The target is pilin from Snodgrassella alvi.

Target sequence: MARSQASEASSLAAGLKTQIIDNLQNSNCKSGPNNALDTAIDRQTGKYGVAEIGGTATTGSISANGATGCTITYTVNATKVSSAIASKTLILDVLKNGSLKKNGGTMPDKYIPKAFTI

Starting minibinder: MSIHIAKFLVPLFVHEFKELLKNKKLSKEQREAVEKAYKQINNGAGIIVLSREEARILLDLLSGIAENIKAEFDRAIFKKVVEKYLKRLAQ

Structure prediction before any mutation:
């Protein structure tokens, strides 16, 4: 149950990755002017939690494993979810190869979707 | 024509210009277009000003190498920038 609910982060993150690609054309992670958060665009609300774009774009590099500087933070709802993950967070670094790497958060490791490997 | 390369992408475009200039099979016109772009982008401003013909030549070359870029996000963003300016040339 908790693992199944937490897997929502992968679906929401996939949608936000597309937005980050668009924003990086202008060296931004977030969609508002000068990297300001635009909650209408940078946030996706799922059934069990909310995912949101964050971070600041790096200068850039040609390394495929390099960081973009952009993040996606998934925050699980306080209610109507497994008590094992309620209100927990998962902070993901967006890498240039398109993968998402865990950088922090309070979600217990055993519930973190496999797609967000270290 | 003014081509604006965001700070995030400048190192990638500089790298690709350098790689293109190593290709001894470039035509004179191709080499000149890449050299002009390389000199301008090296000022750190990320702005490349070219005639429409020079821009077409450069953008066609860049379009041809885009799939060789290994990092998925870099490749995707590079392609979007090149396609954006090719579209502007068609107007």
């Amino acid at each position: 149950m908790a693992r199944s609910q937490a897997s929502e982060a992968s679906s929401l993150a996939a949608g936000l990755k597309t937005q980050i690609i668009d924003n990086l054309q202008n060296s931004n992670c977030k969609s508002g002017p000068n990297n300001a958060l635009d909650t209408a665009i940078d946030r996706q609300t799922g059934k069990y939690g909310v995912a949101e774009i964050g971070g600041t774009a790096t200068t850039g590099s040609i390394s495929a494993n390099g960081a973009t500087g952009c993040t996606i933070t998934y925050t699980v709802n306080a209610t109507k979810v497994s008590s094992a993950i309620a209100s927990k967070t998962l902070i993901l670094d967006v890498l240039k190869n398109g993968s998402l790497k865990k950088n922090g958060g309070t979600m217990p490791d055993k519930y973190i979707p496999k797609a967000f490997t270290i | 024509m003014s081509i604006h390369i965001a700070k995030f992408l400048v190192p990638l475009f500089v790298h690709e210009f350098k790689e293109l200039l190593k290709n001894k099979k470039l035509s004179k016109e191709q080499r000149e277009a890449v050299e002009k772009a390389y000199k301008q982008i090296n000022n750190g401003a990320g702005i490349i000003v070219l005639s429409r013909e020079e821009a077409r030549i450069l953008l066609d070359l860049l379009s041809g190498i885009a799939e060789n870029i290994k990092a998925e996000f870099d490749r995707a963003i590079f392609k979007k920038v090149v396609e954006k300016y090719l579209k502007r040339l068609a107007q």

All structures and binding effects here were computed from modelled interfaces, and none was measured.

The first design changed the binder's F73I. So here's the deal with this variant: it was predicted to bind the target better. F73, in helix 4, had rested against the target's K17, I21, V94, K96 and G98, with a backbone hydrogen bond to K96. Isoleucine kept all but the V94 contact. Nearby, the binder's E72 gained a salt bridge to the target's K17, while D74 lost one to K96. A compact, branched hydrophobe may fit here more easily than a ring. F73I became the incumbent.

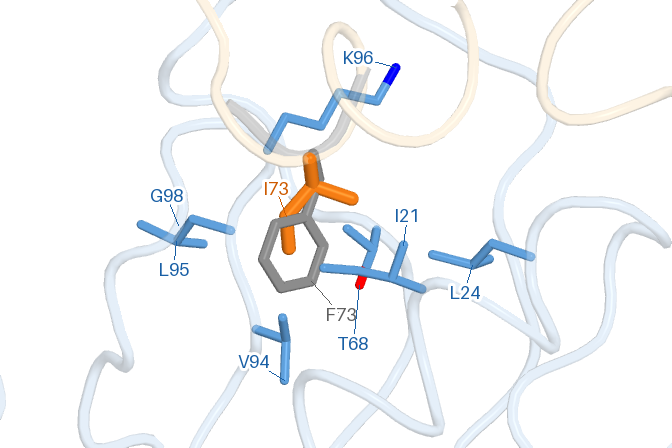
F73I near the target's I21, V94 and K96, with the old side chain gray, the new one orange and target residues blue. Only one of the repeated predictions is pictured each time, with dashes for its possible hydrogen bonds; some don't hold up in repeat predictions, and the text doesn't count them.

In this model, the next change, A71E, appeared to leave the binder no better or worse at binding. A71 sat in a loop against the target's A64 and K96. Glutamate kept those contacts, reached N97 and hydrogen-bonded to the backbone of A64 and N97. The new bonds may only have repaid the cost of taking a charge out of water. Alanine stayed.

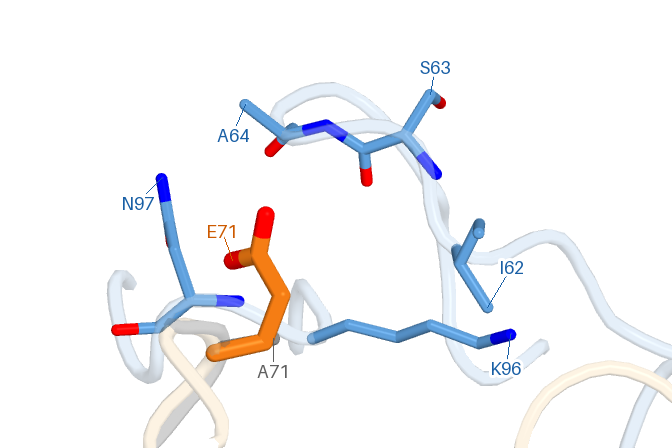
A71E with the target's A64, K96 and N97.

The predicted binding call for P11S was a gain. The proline in helix 1 had simply leaned on the target's G60, whereas serine hydrogen-bonded to that residue's backbone. Glycine leaves its backbone accessible, which plausibly suits a small hydroxyl-bearing neighbor. P11S joined F73I in the incumbent.

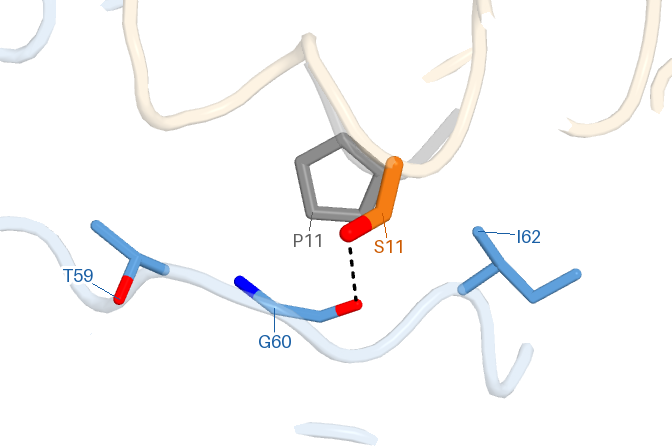
P11S beside the target's T59, G60 and I62.

Modelled binding strength for K80E seemed far lower than for the incumbent. K80, in helix 4, had lain against the target's I21 and Q25 and formed a salt bridge with D22. The variant could not be placed reliably on the target, so there were no new contacts to read. Repulsion between glutamate and D22 is a likely cause. Lysine was retained.

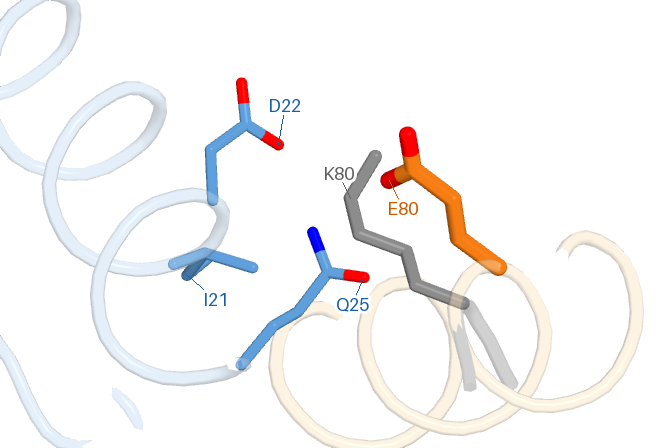
K80E laid onto the earlier design's pose, with the target's I21, D22 and Q25.

Here's the deal with I73D: it was expected to bind much worse. Isoleucine had been nestled among the target's I21, T68, G98, K17 and K96, and with aspartate no trustworthy complex emerged. Although lysines were close by, a short, charged side chain probably could not replace the nonpolar packing. The change was dropped.

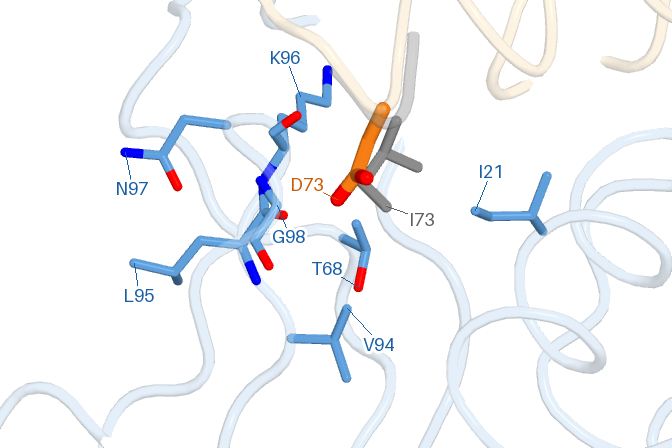
I73D laid onto the earlier design's pose, near the target's I21, T68 and K96.

F8M appeared, in the model, to leave the binder far worse at binding. F8, in helix 1, had fitted against the target's L24, S27, T68 and K96, and its backbone hydrogen-bonded to S27. With methionine, the binding position became uncertain. A flexible chain may be a poor substitute for a broad, rigid ring, so phenylalanine remained.

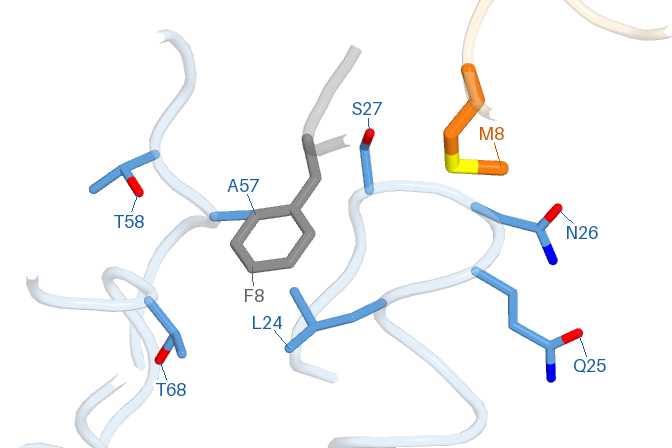
F8M laid onto the earlier design's pose, near the target's L24, S27 and T68.

For F8L, the computed binding call was a large loss. Leucine likewise gave no dependable arrangement to compare with the ring's contacts on the target's L24, S27, T68 and K96. Both replacements were hydrophobic, which suggests that this site needed size and shape as well as greasiness. The incumbent stood.

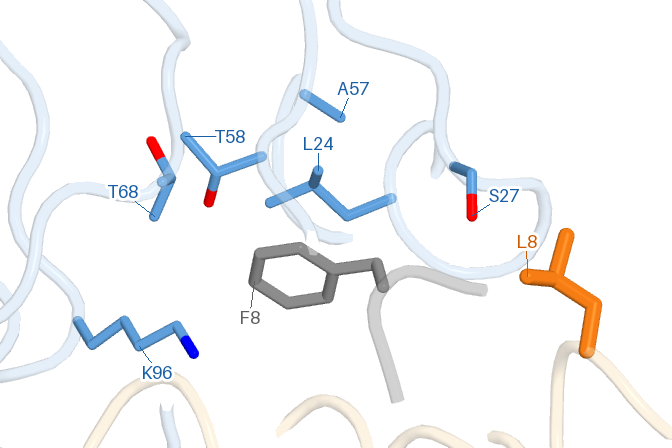
F8L laid onto the earlier design's pose, near the target's L24, T68 and K96.

Predicted binding for I73E seemed far weaker than for the incumbent. Glutamate reaches farther than aspartate, but it too left the model unable to settle on a complex. That supports the idea that the patch around the target's I21 and G98 disfavors an acid, whatever its length. Isoleucine was kept.

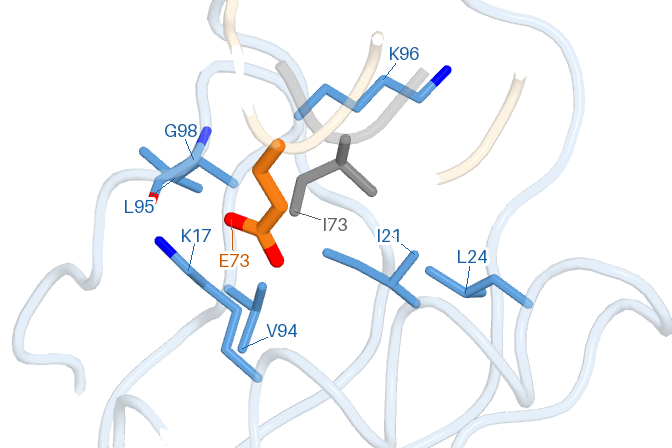
I73E laid onto the earlier design's pose, near the target's K17, I21 and K96.

The deal with A71L was that it was predicted to bind much worse. Alanine had tucked against the target's A64 and K96, while the leucine variant had no convincing docked structure. Bulk alone is an incomplete explanation, since glutamate had been tolerated. Perhaps leucine branched too close to the loop and had no hydrogen bonds to offer in return. It was discarded.

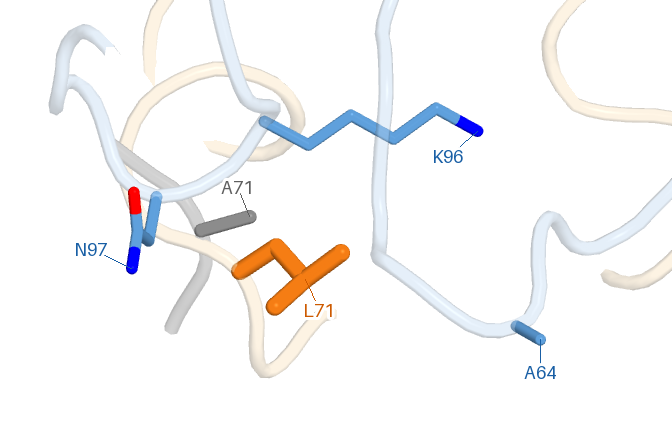
A71L with the target's A64, K96 and N97.

In the model, K80H left the binder worse at binding. Histidine touched the target's Q25 and hydrogen-bonded to it, but gave up lysine's contact with I21 and its salt bridge to D22. The binder's A76 also came off I21, and both E72 and I73 lost touch with K17. The new bond apparently did not make up for a loosening along helix 4, and lysine stayed.

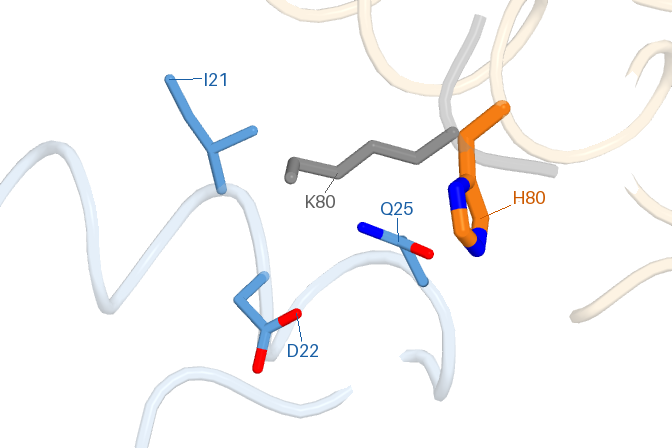
K80H with the target's I21, D22 and Q25.

The modelled call for F8Y was a gain in binding. Tyrosine preserved the packing on the target's L24, S27 and T68 and the backbone bond to S27, and it turned the contact with K96 into a hydrogen bond. The binder's E72 lost its salt bridge to K17 and its contact with G98. Keeping the ring while adding a hydroxyl for a polar neighbor probably outweighed those losses. F8Y was carried forward with F73I and P11S.

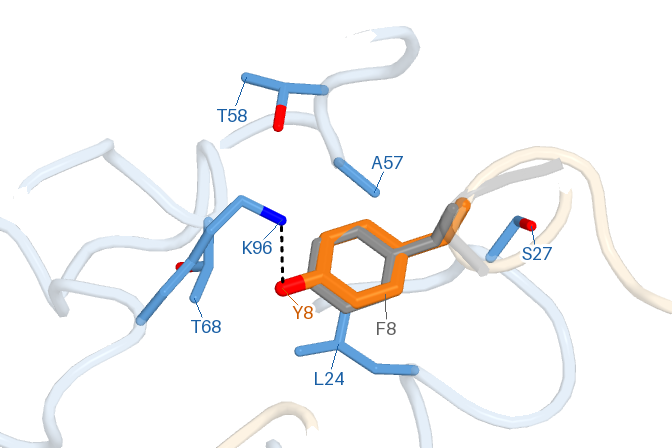
F8Y among the target's L24, S27, T68 and K96.

Computed binding strength for I77L seemed level with the incumbent. Either residue at this helix 4 position lay against the target's I21, L24 and Q25, although the binder's I73 slipped away from K17 in the variant. The surface seemed to accept both branching patterns in a hydrophobe of this size. Isoleucine remained.

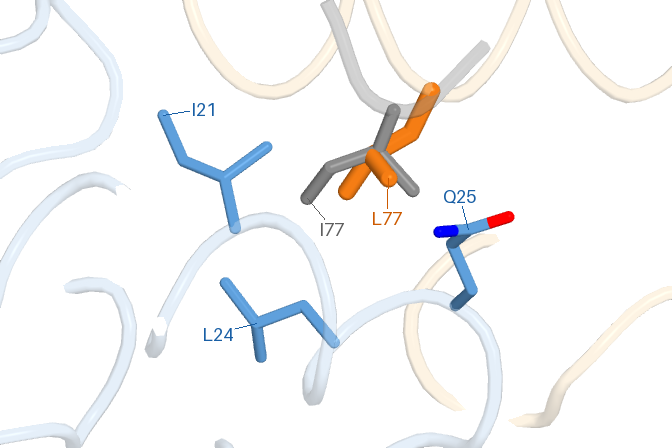
I77L against the target's I21, L24 and Q25.

Here's the deal with A71R: it was expected to bind worse. Arginine kept alanine's contacts with the target's A64 and K96, and extended to touch I62 and hydrogen-bond to its backbone. The binder's L12 lost I62, while Y8 gained packing on K96 and E72 traded N97 for K17 and G98. Arginine may have displaced L12 or brought unwelcome positive charge near K96, but the contacts did not settle the cause. It was not adopted.

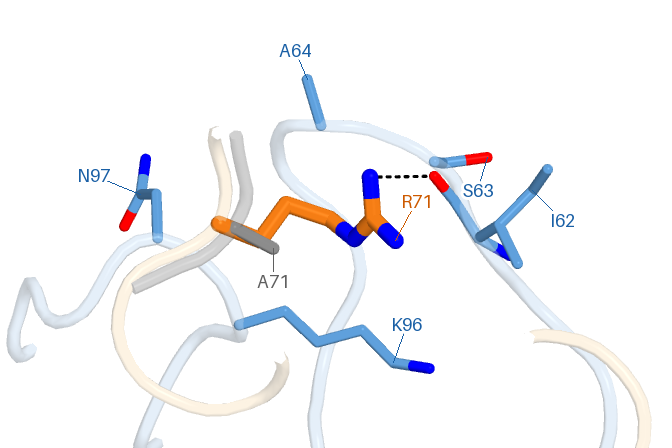
A71R with the target's I62, A64 and K96.

Y8H appeared to leave the binder far worse at binding in this model. Histidine stayed against the target's L24 and S27 and made new hydrogen bonds to both, but lost T68 and the bond to K96. Elsewhere, the binder's S11, L12 and I77 lost packing on G60, I62 and I21, respectively, though E72 regained K17 and G98. The smaller, more polar ring probably could not span the site, so tyrosine was retained.

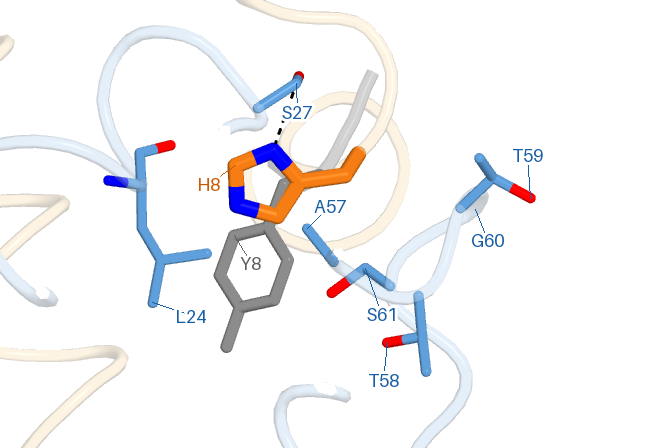
Y8H near the target's L24, S27 and T58.

The predicted binding call for K80I was no change. In this incumbent, lysine touched the target's I21 and Q25 but no longer bridged to D22, and isoleucine touched only Q25. A positive charge therefore seemed dispensable here, even though an acid had fared badly. The contacts did not fully explain why isoleucine was tolerated when histidine was not. Lysine stayed.

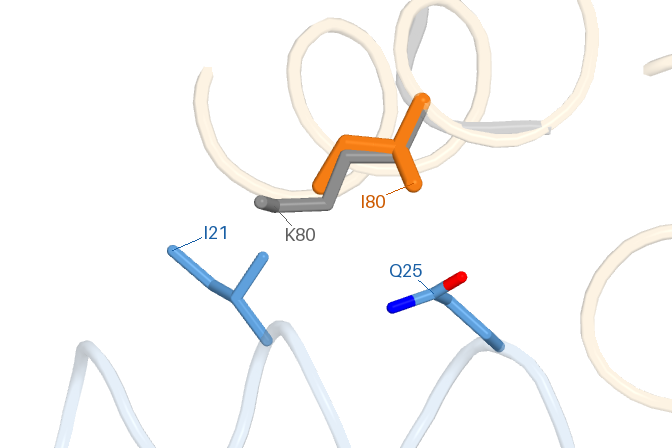
K80I with the target's I21 and Q25.

Modelled binding for L12F seemed weaker than for the incumbent. Leucine, in helix 1, had sat against the target's I62, which phenylalanine only grazed. The binder's E72 again exchanged N97 for K17 and G98. The larger ring presumably could not turn to meet I62 as snugly, and the change was rejected.

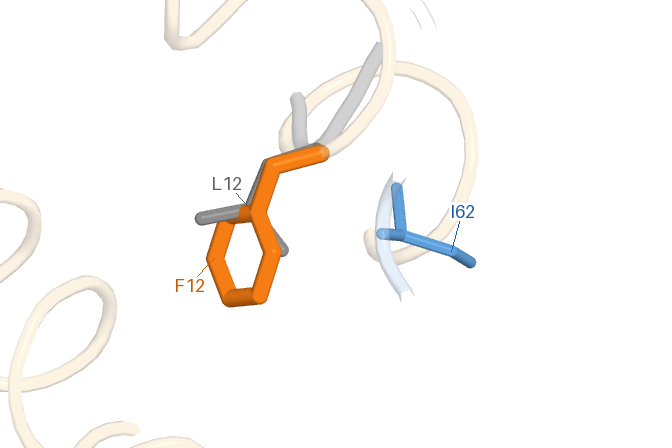
L12F beside the target's I62.

The best design overall combined F8Y, P11S and F73I. It was predicted to bind far better than the start, with a confidently modelled interface.

Final sequence: MSIHIAKYLVSLFVHEFKELLKNKKLSKEQREAVEKAYKQINNGAGIIVLSREEARILLDLLSGIAENIKAEIDRAIFKKVVEKYLKRLAQ

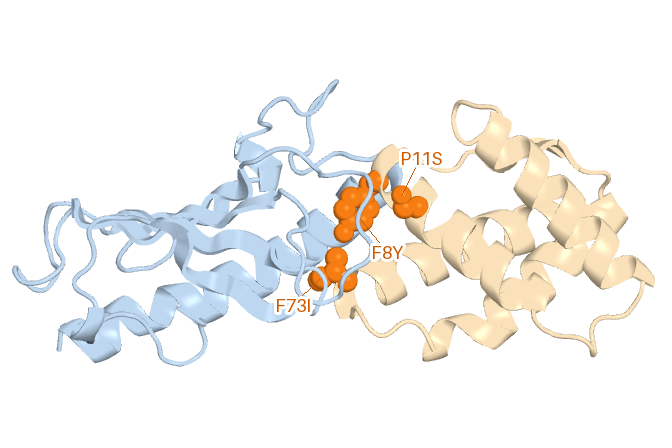
The whole final complex, with the target pale blue, the binder pale orange and side chains that differ from the start as orange spheres.

The predictions favor a binder that grips this pilin with helices 1 and 4. On helix 1, they favor a large aromatic at position 8, ideally tyrosine, covering the target's L24, S27 and T68 and bonding to K96. Serine at 11 suits the backbone of G60, and leucine at 12 suits I62. On helix 4, they favor isoleucine at 73 and isoleucine or leucine at 77, both against the target's I21. Backbone bonds from the binder's 7 and 8 to S27, and from 72 and 73 to K96, were present at both start and finish. Position 71 accepts alanine or glutamate, and 80 accepts lysine or isoleucine.

The predictions argue against acids at 73 or 80, histidine at 80, methionine, leucine or histidine at 8, leucine or arginine at 71, and phenylalanine at 12. Extra polar contacts were no guarantee: the salt bridge from the binder's E72 to the target's K17 appeared in several losing designs and was absent from the best. The hydrogen bonds that accompanied predicted gains were those added while the main hydrophobic packing stayed in place.